Q: The target is a KTSC domain-containing protein from Pseudomonadota, possibly just one domain of it: MSKLSAINMQQIESSQIHSIGHDSVSNTLAIRFKSKGEPAALYHYKNVSADEYAAFSGAESIGSHFYRNIKADTDRYPFQRINEKKDDE

The starting binder is a nanobody, numbered sequentially along its chain: DVQLVESGGGLVQPGGSLRLSCAASGFIFSIYDMGWFRQAPGKEREFIGAIMVRSGSTYYAVSEKGRFTISRDNSKNTLYLQMNSLRPEDTAVYYCAAATNPGGGPGDEGFDYWGQGTLVTVSS

The predicted pose of the binder on its target:
């Protein structure tokens, strides 16, 4: 259904980011951020190619790469907070 | 002891303009990203936009683009929000916020320090 295809996420070592993922069909970067040290909101960023994701996920600091290259460029990488309420299983 | 204090709120007619200020103390203003949020009664707090410390770039929630402008004056440790073409739907308490870790998300989960808010009412 609309789940949109839950994007597979990998947990990473970062003070601000809990986990990341990418869907190369839709060119969607998924980032789950931390709040107060705990996993928190999930965001999708559009227009992130597989090559851009490889640079992001392989960066020496994934959080710094996000800040420098993706966060402020909202025209190129529009983002959406994902509503994760329910669909119980 | 970090403090953020907003001012400039008040009553304004539809179509009017206001400039909000956020005075910062207790830290070096030029090393933190800063942002503006608002909360209307009964609603969740909503991101308006932010200015990034390193590049000076601003970014905005899509719904606010074009009417609101964020700027900063580092010599006065002050962040500004210029609001134009105000509508009754803009009635809310407006907050400024600072992010001590710039790699966080764009919403309120990425900001650690908050002001007390200033009320803006848009009404005839």
């Amino acid at each position: 259904m609309s789940k949109l295809s839950a994007i597979n996420m990998q947990q990473i070592e970062s003070s601000q980011i809990h986990s990341i993922g990418h869907d190369s069909v839709s060119n969607t970067l998924a980032i789950r951020f931390k709040s107060k040290g705990e996993p928190a909101a999930l965001y999708h960023y559009k227009n992130v190619s597989a090559d851009e994701y490889a640079a992001f996920s392989g960066a020496e600091s994934i959080g710094s790469h996000f800040y420098r290259n993706i966060k402020a460029d909202t025209d190129r990488y529009p983002f959406q907070r994902i509503n994760e309420k329910k669909d119980d299983e | 002891d970090v403090q953020l204090v907003e001012s400039g709120g008040g009553l304004v007619q539809p179509g009017g303009s206001l400039r909000l200020s956020c005075a910062a103390s207790g830290f070096i203003f030029s090393i933190y990203d800063m942002g503006w949020f608002r909360q209307a009664p009964g609603k969740e707090r909503e991101f308006i936009g932010a200015i990034m410390v390193r590049s000076g770039s601003t970014y905005y929630a899509v719904s606010e683009k074009g009417r609101f402008t964020i700027s900063r004056d580092n010599s006065k440790n002050t962040l500004y929000l210029q609001m134009n073409s105000l509508r009754p739907e803009d009635t809310a308490v407006y907050y400024c916020a600072a992010a001590t870790n710039p790699g966080g998300g764009p919403g309120d989960e990425g900001f650690d320090y908050w002001g007390q808010g200033t009320l803006v009412t848009v009404s005839s």

Where do they meet?

A: The site spans the target's helical Y67, K71 and A72, strand residues F33, Y43, F79 and R81, and loop residues including Q16. All structures and outcomes here come from computational prediction, not measurement.

Q: What does D108Y do in CDR3?

A: Computed binding goes down sharply. The aspartate only grazes target R81, yet with tyrosine the binder cannot be placed reliably. Added bulk or lost charge may be responsible.

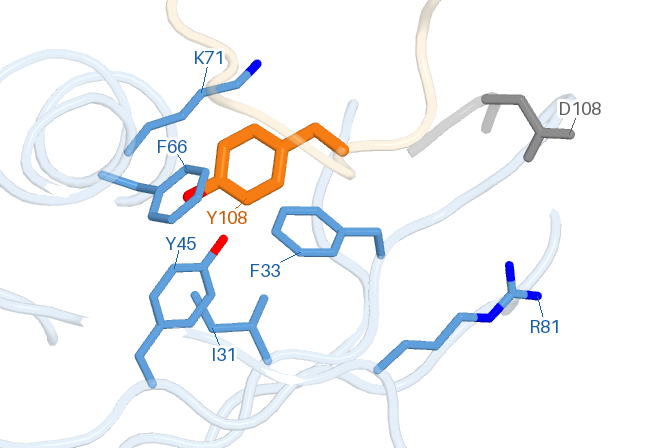
D108Y overlaid on the earlier pose, old side chain gray and new orange, with target I31, F33, Y45, F66, K71 and R81 in blue. Throughout, dashed lines are the polar contacts of just the one model drawn; the text counts only contacts that most of the models share.

Q: And R54V in CDR2?

A: Predicted affinity is about level. Valine rests against target Y67, which arginine hardly reaches, but the closer contact brings no evident benefit. The starting design remains the incumbent.

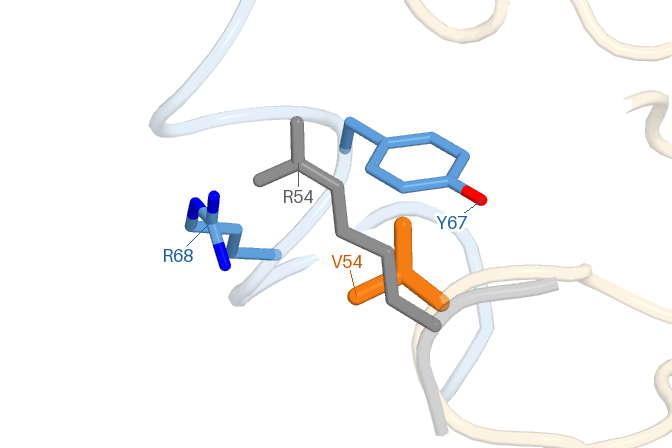
R54V beside target Y67 and R68.

Q: What about N101K+G104T+G105A in CDR3?

A: This candidate is a better predicted binder and becomes the incumbent. Lysine keeps asparagine's contact with target Q16. T104 retains the backbone hydrogen bond to target K71, adds another hydrogen bond to it and meets Q16. A105 settles against target F33 and Y43, where glycine only brushes F33 and K71. Replacing glycines may fill space and stiffen the loop, though no single replacement can take the credit.

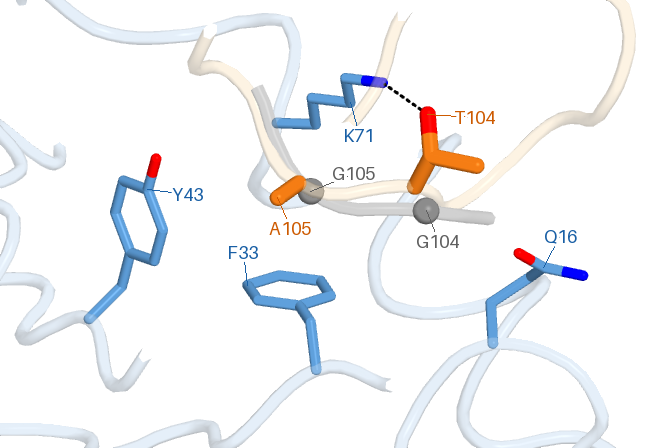
G104T+G105A with target Q16, F33, Y43 and K71.

Q: How does T104Y fare?

A: It brings a large predicted loss. Threonine fits against target Q16 while bonding to K71; tyrosine leaves the binding mode uncertain, perhaps because its ring needs too much room.

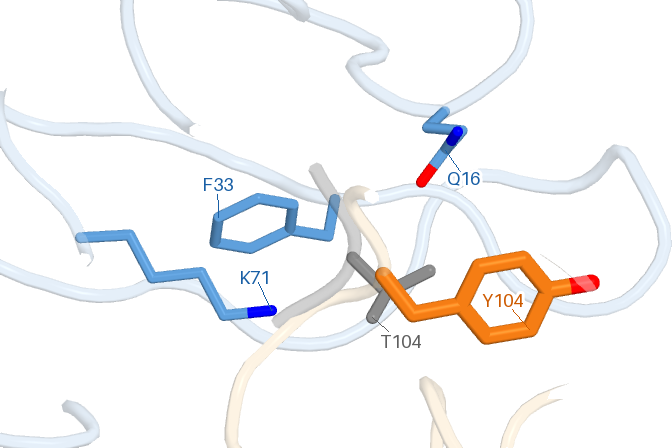
T104Y with target Q16, F33 and K71.

Q: And Y59N+G103W+P106V, across CDR2 and CDR3?

A: Predicted affinity is far lower, and no dependable complex emerges. In the incumbent, Y59 lies against target K71, A72 and T74, P106 meets target F33, Y43 and F79, and G103 skims the surface. Lost packing or crowding by tryptophan could each contribute.

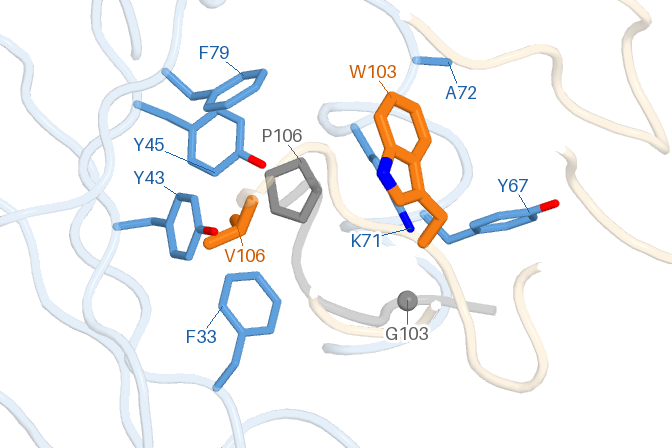
G103W+P106V overlaid on the earlier pose, with target F33, Y43, Y45, Y67, K71, A72 and F79.

Q: What happens with A105M?

A: Computed binding goes down steeply. Alanine's methyl group sits against target F33 and Y43, whereas methionine yields no trustworthy placement. The space beside those rings probably takes only a short side chain.

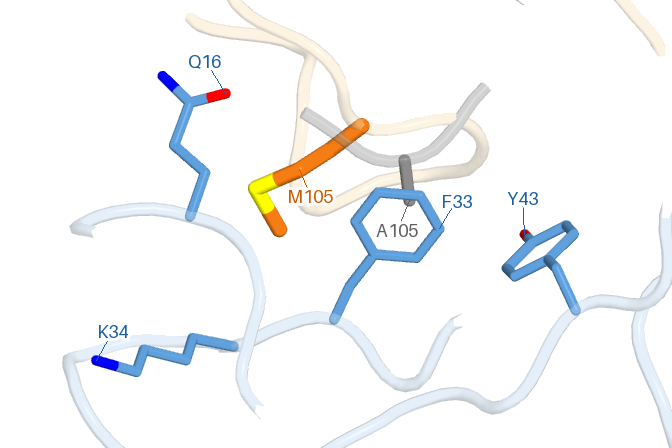
A105M with target Q16, F33, K34 and Y43.

Q: And T104P?

A: It is a much poorer predicted binder, with no settled position on the target. Proline lacks threonine's hydroxyl and restricts the backbone, so it plausibly disrupts the hydrogen bonding to target K71.

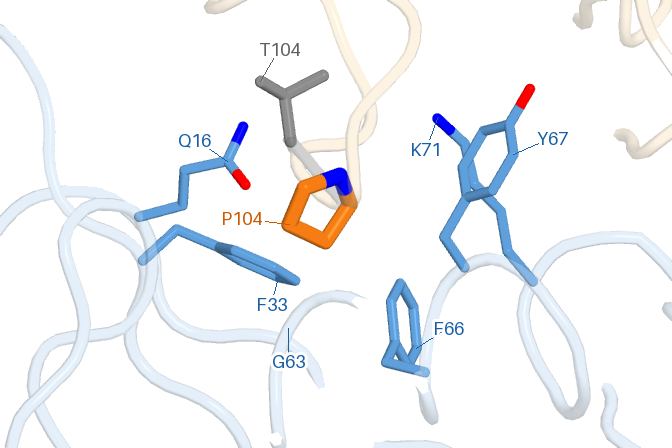
T104P with target Q16, F33, G63, F66, Y67 and K71.

Q: What comes of P106T?

A: A large predicted loss follows, and the complex becomes uncertain. Proline's nonpolar ring nestles against target F33, Y43 and F79. Threonine is more polar and less rigid, which may spoil both that fit and the loop's shape.

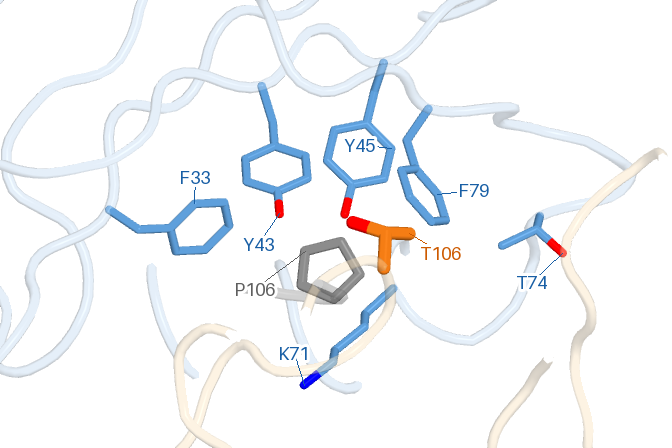
P106T overlaid on the earlier pose, with target F33, Y43, Y45, K71, T74 and F79.

Q: How about T58F in CDR2?

A: Computed binding holds about steady. Both side chains make only glancing contact with target A72, so the ring apparently finds nothing to engage. The incumbent stays.

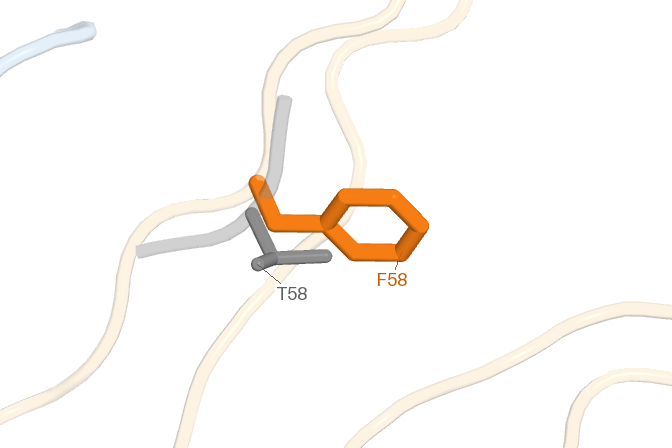
T58F, with no target residue near enough to draw.

Q: What does D108E do?

A: Predicted affinity is higher, making this the incumbent. A faint contact with target R81 gives way to a faint one with Y43, which does not explain the gain. Unlike tyrosine, glutamate preserves the negative charge, which may suit this region.

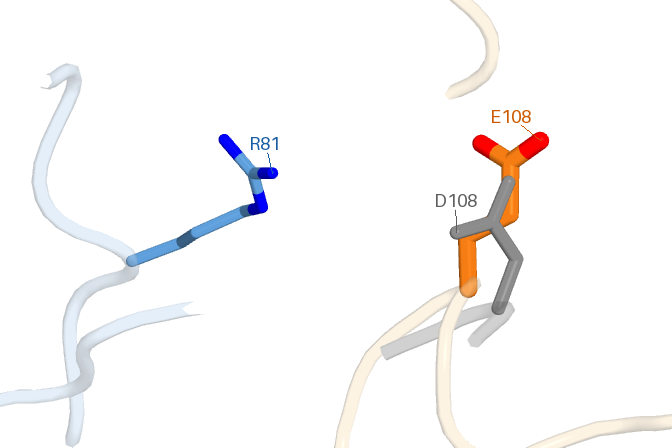
D108E with target R81.

Q: And A105S?

A: This is a poorer predicted binder, though the drop is smaller than with methionine. Serine still contacts target F33 and Y43, but its hydroxyl probably suits those aromatic rings less than a plain methyl does.

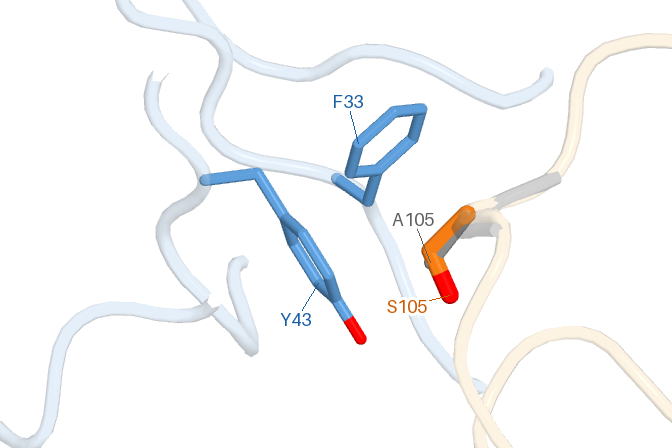
A105S with target F33 and Y43.

Q: What about G103L?

A: Computed binding goes down a long way. Glycine lightly touches target Q16, I17, F33, F66, Y67 and K71; leucine presses on Q16, G63 and Y67. Binder D33 gains a salt bridge to target K71 but stops packing against Y67, and binder K65 loses its salt bridge to target D75. The added bulk seems to shift the interface.

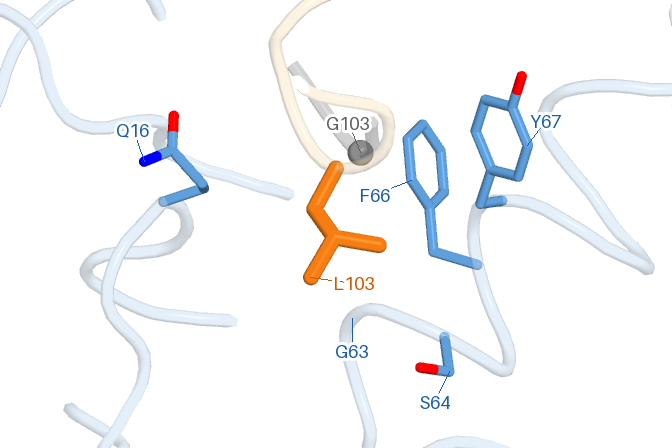
G103L with target Q16, G63, S64, F66 and Y67.

Q: How does E109F fare in CDR3?

A: Predicted affinity is much lower. The incumbent's glutamate lies against target A41, Y43 and R81, hydrogen bonding to Y43 and forming a salt bridge with R81. Phenylalanine can supply neither polar interaction, which may be why no reliable arrangement appears.

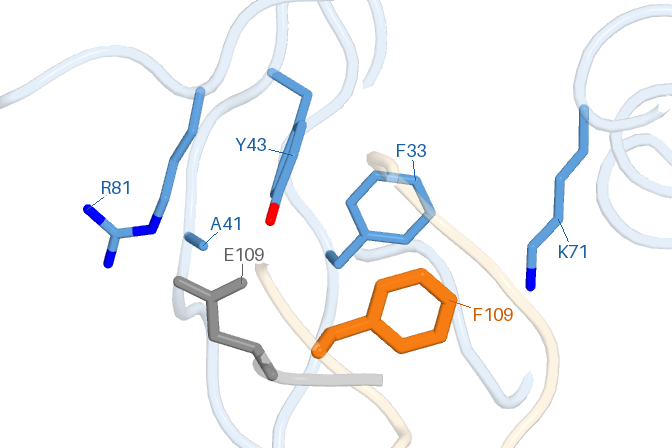
E109F overlaid on the earlier pose, with target F33, A41, Y43, K71 and R81.

Q: And F29S in CDR1?

A: Computed binding goes up, and this candidate becomes the incumbent. Neither residue steadily touches the target, so the effect looks indirect, perhaps through loop shape. Binder Y32 gains packing and a backbone hydrogen bond with target Y67, and binder D33 gains a salt bridge to target K71. Backbone hydrogen bonds from binder Y60 to target T74 and binder G107 to target Y43 disappear.

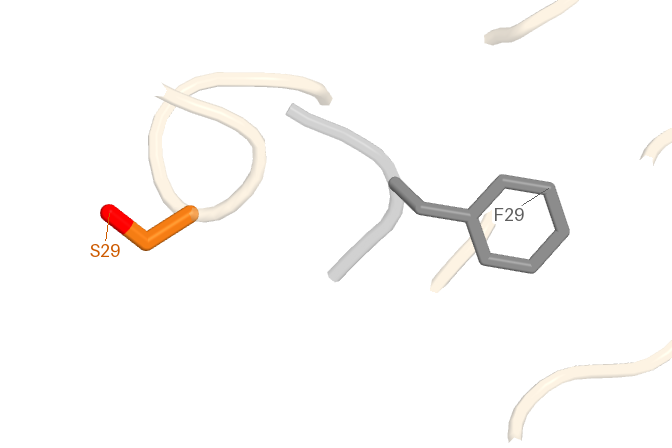
F29S, with the old binder overlaid on the new pose and no target residue near enough to draw.

Q: What does Y32M do?

A: Predicted affinity is essentially unchanged, so Y32 stays. Methionine preserves both the packing and the backbone hydrogen bond with target Y67, suggesting that this position does not need a ring.

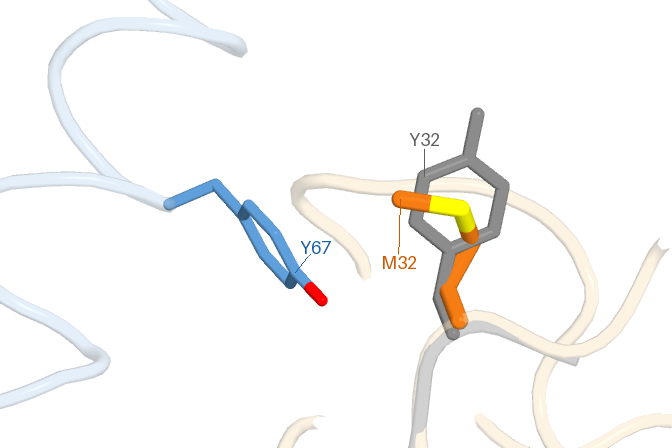
Y32M with target Y67.

Q: And Y32S+A105F+P106N?

A: Together they cause a large predicted loss, leaving no convincing complex. The original residues pack against target Y67, F33, Y43 and F79. Bulk at 105 and polarity at 106 echo earlier losses, but their effects cannot be separated here.

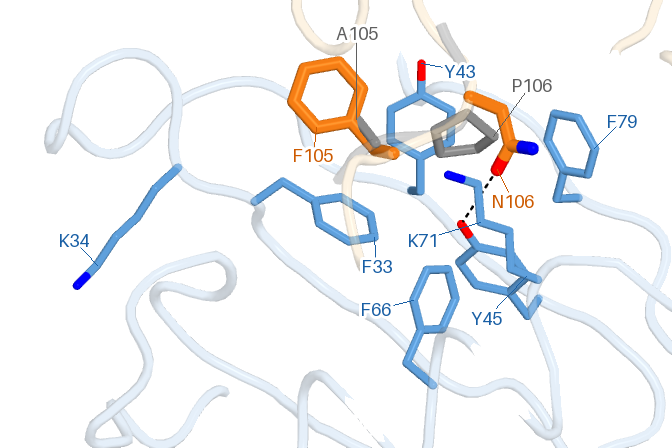
A105F+P106N with target F33, K34, Y43, Y45, F66, K71 and F79.

Q: What about G107W in CDR3?

A: It is a far poorer predicted binder. Glycine scarcely meets target Y43, while tryptophan lies across Y43, F79 and R81. Binder Y60 regains its bond to target T74, but binder E109 loses contact with target A41. The ring may strain the loop or disturb E109, outweighing the added contact.

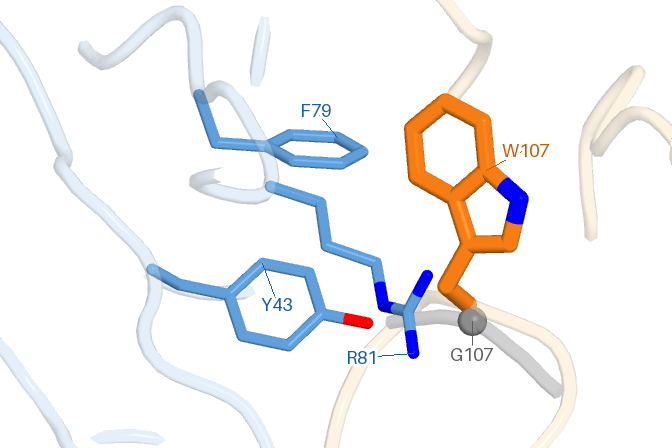
G107W with target Y43, F79 and R81.

Q: Which design comes out best overall?

A: The one carrying F29S+N101K+G104T+G105A+D108E, a far better predicted binder than the start, with a confidently modelled interface: DVQLVESGGGLVQPGGSLRLSCAASGFISSIYDMGWFRQAPGKEREFIGAIMVRSGSTYYAVSEKGRFTISRDNSKNTLYLQMNSLRPEDTAVYYCAAATKPGTAPGEEGFDYWGQGTLVTVSS

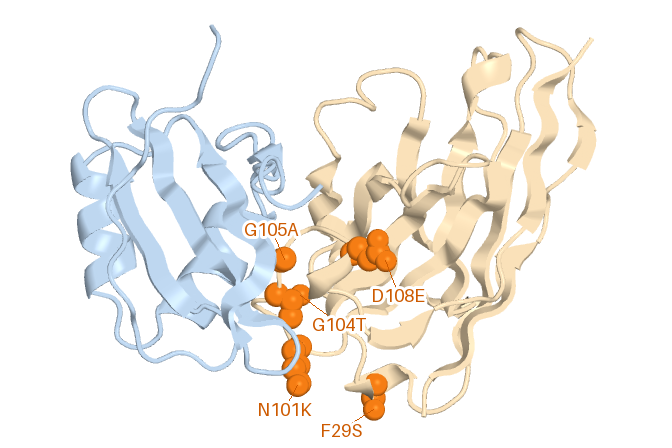
The whole final complex, target pale blue and binder pale orange, with side chains that differ from the start as orange spheres.

Q: What does this target want from a binder?

A: The predictions favor a compact CDR3 fitted closely to an aromatic surface. Small, nonpolar A105 and P106 cover target F33 and Y43, with P106 also reaching F79. Binder T104 supplies hydrogen bonds to target K71, and acidic E109 pairs with target Y43 and R81. Glutamate is also the preferred residue of those tried at 108.

On the helical side, binder Y32, D33, M52 and P102 gather around target Y67, while binder D33 offers target K71 a negative charge and binder Y59 rests against it. Methionine serves about equally at 32, and serine is favored over phenylalanine at 29 despite making no steady contact.

The predictions argue against large side chains at binder positions 103, 104, 105 and 107, proline at 104, polar replacements at 105 or 106, and aromatics in place of the acids at 108 and 109.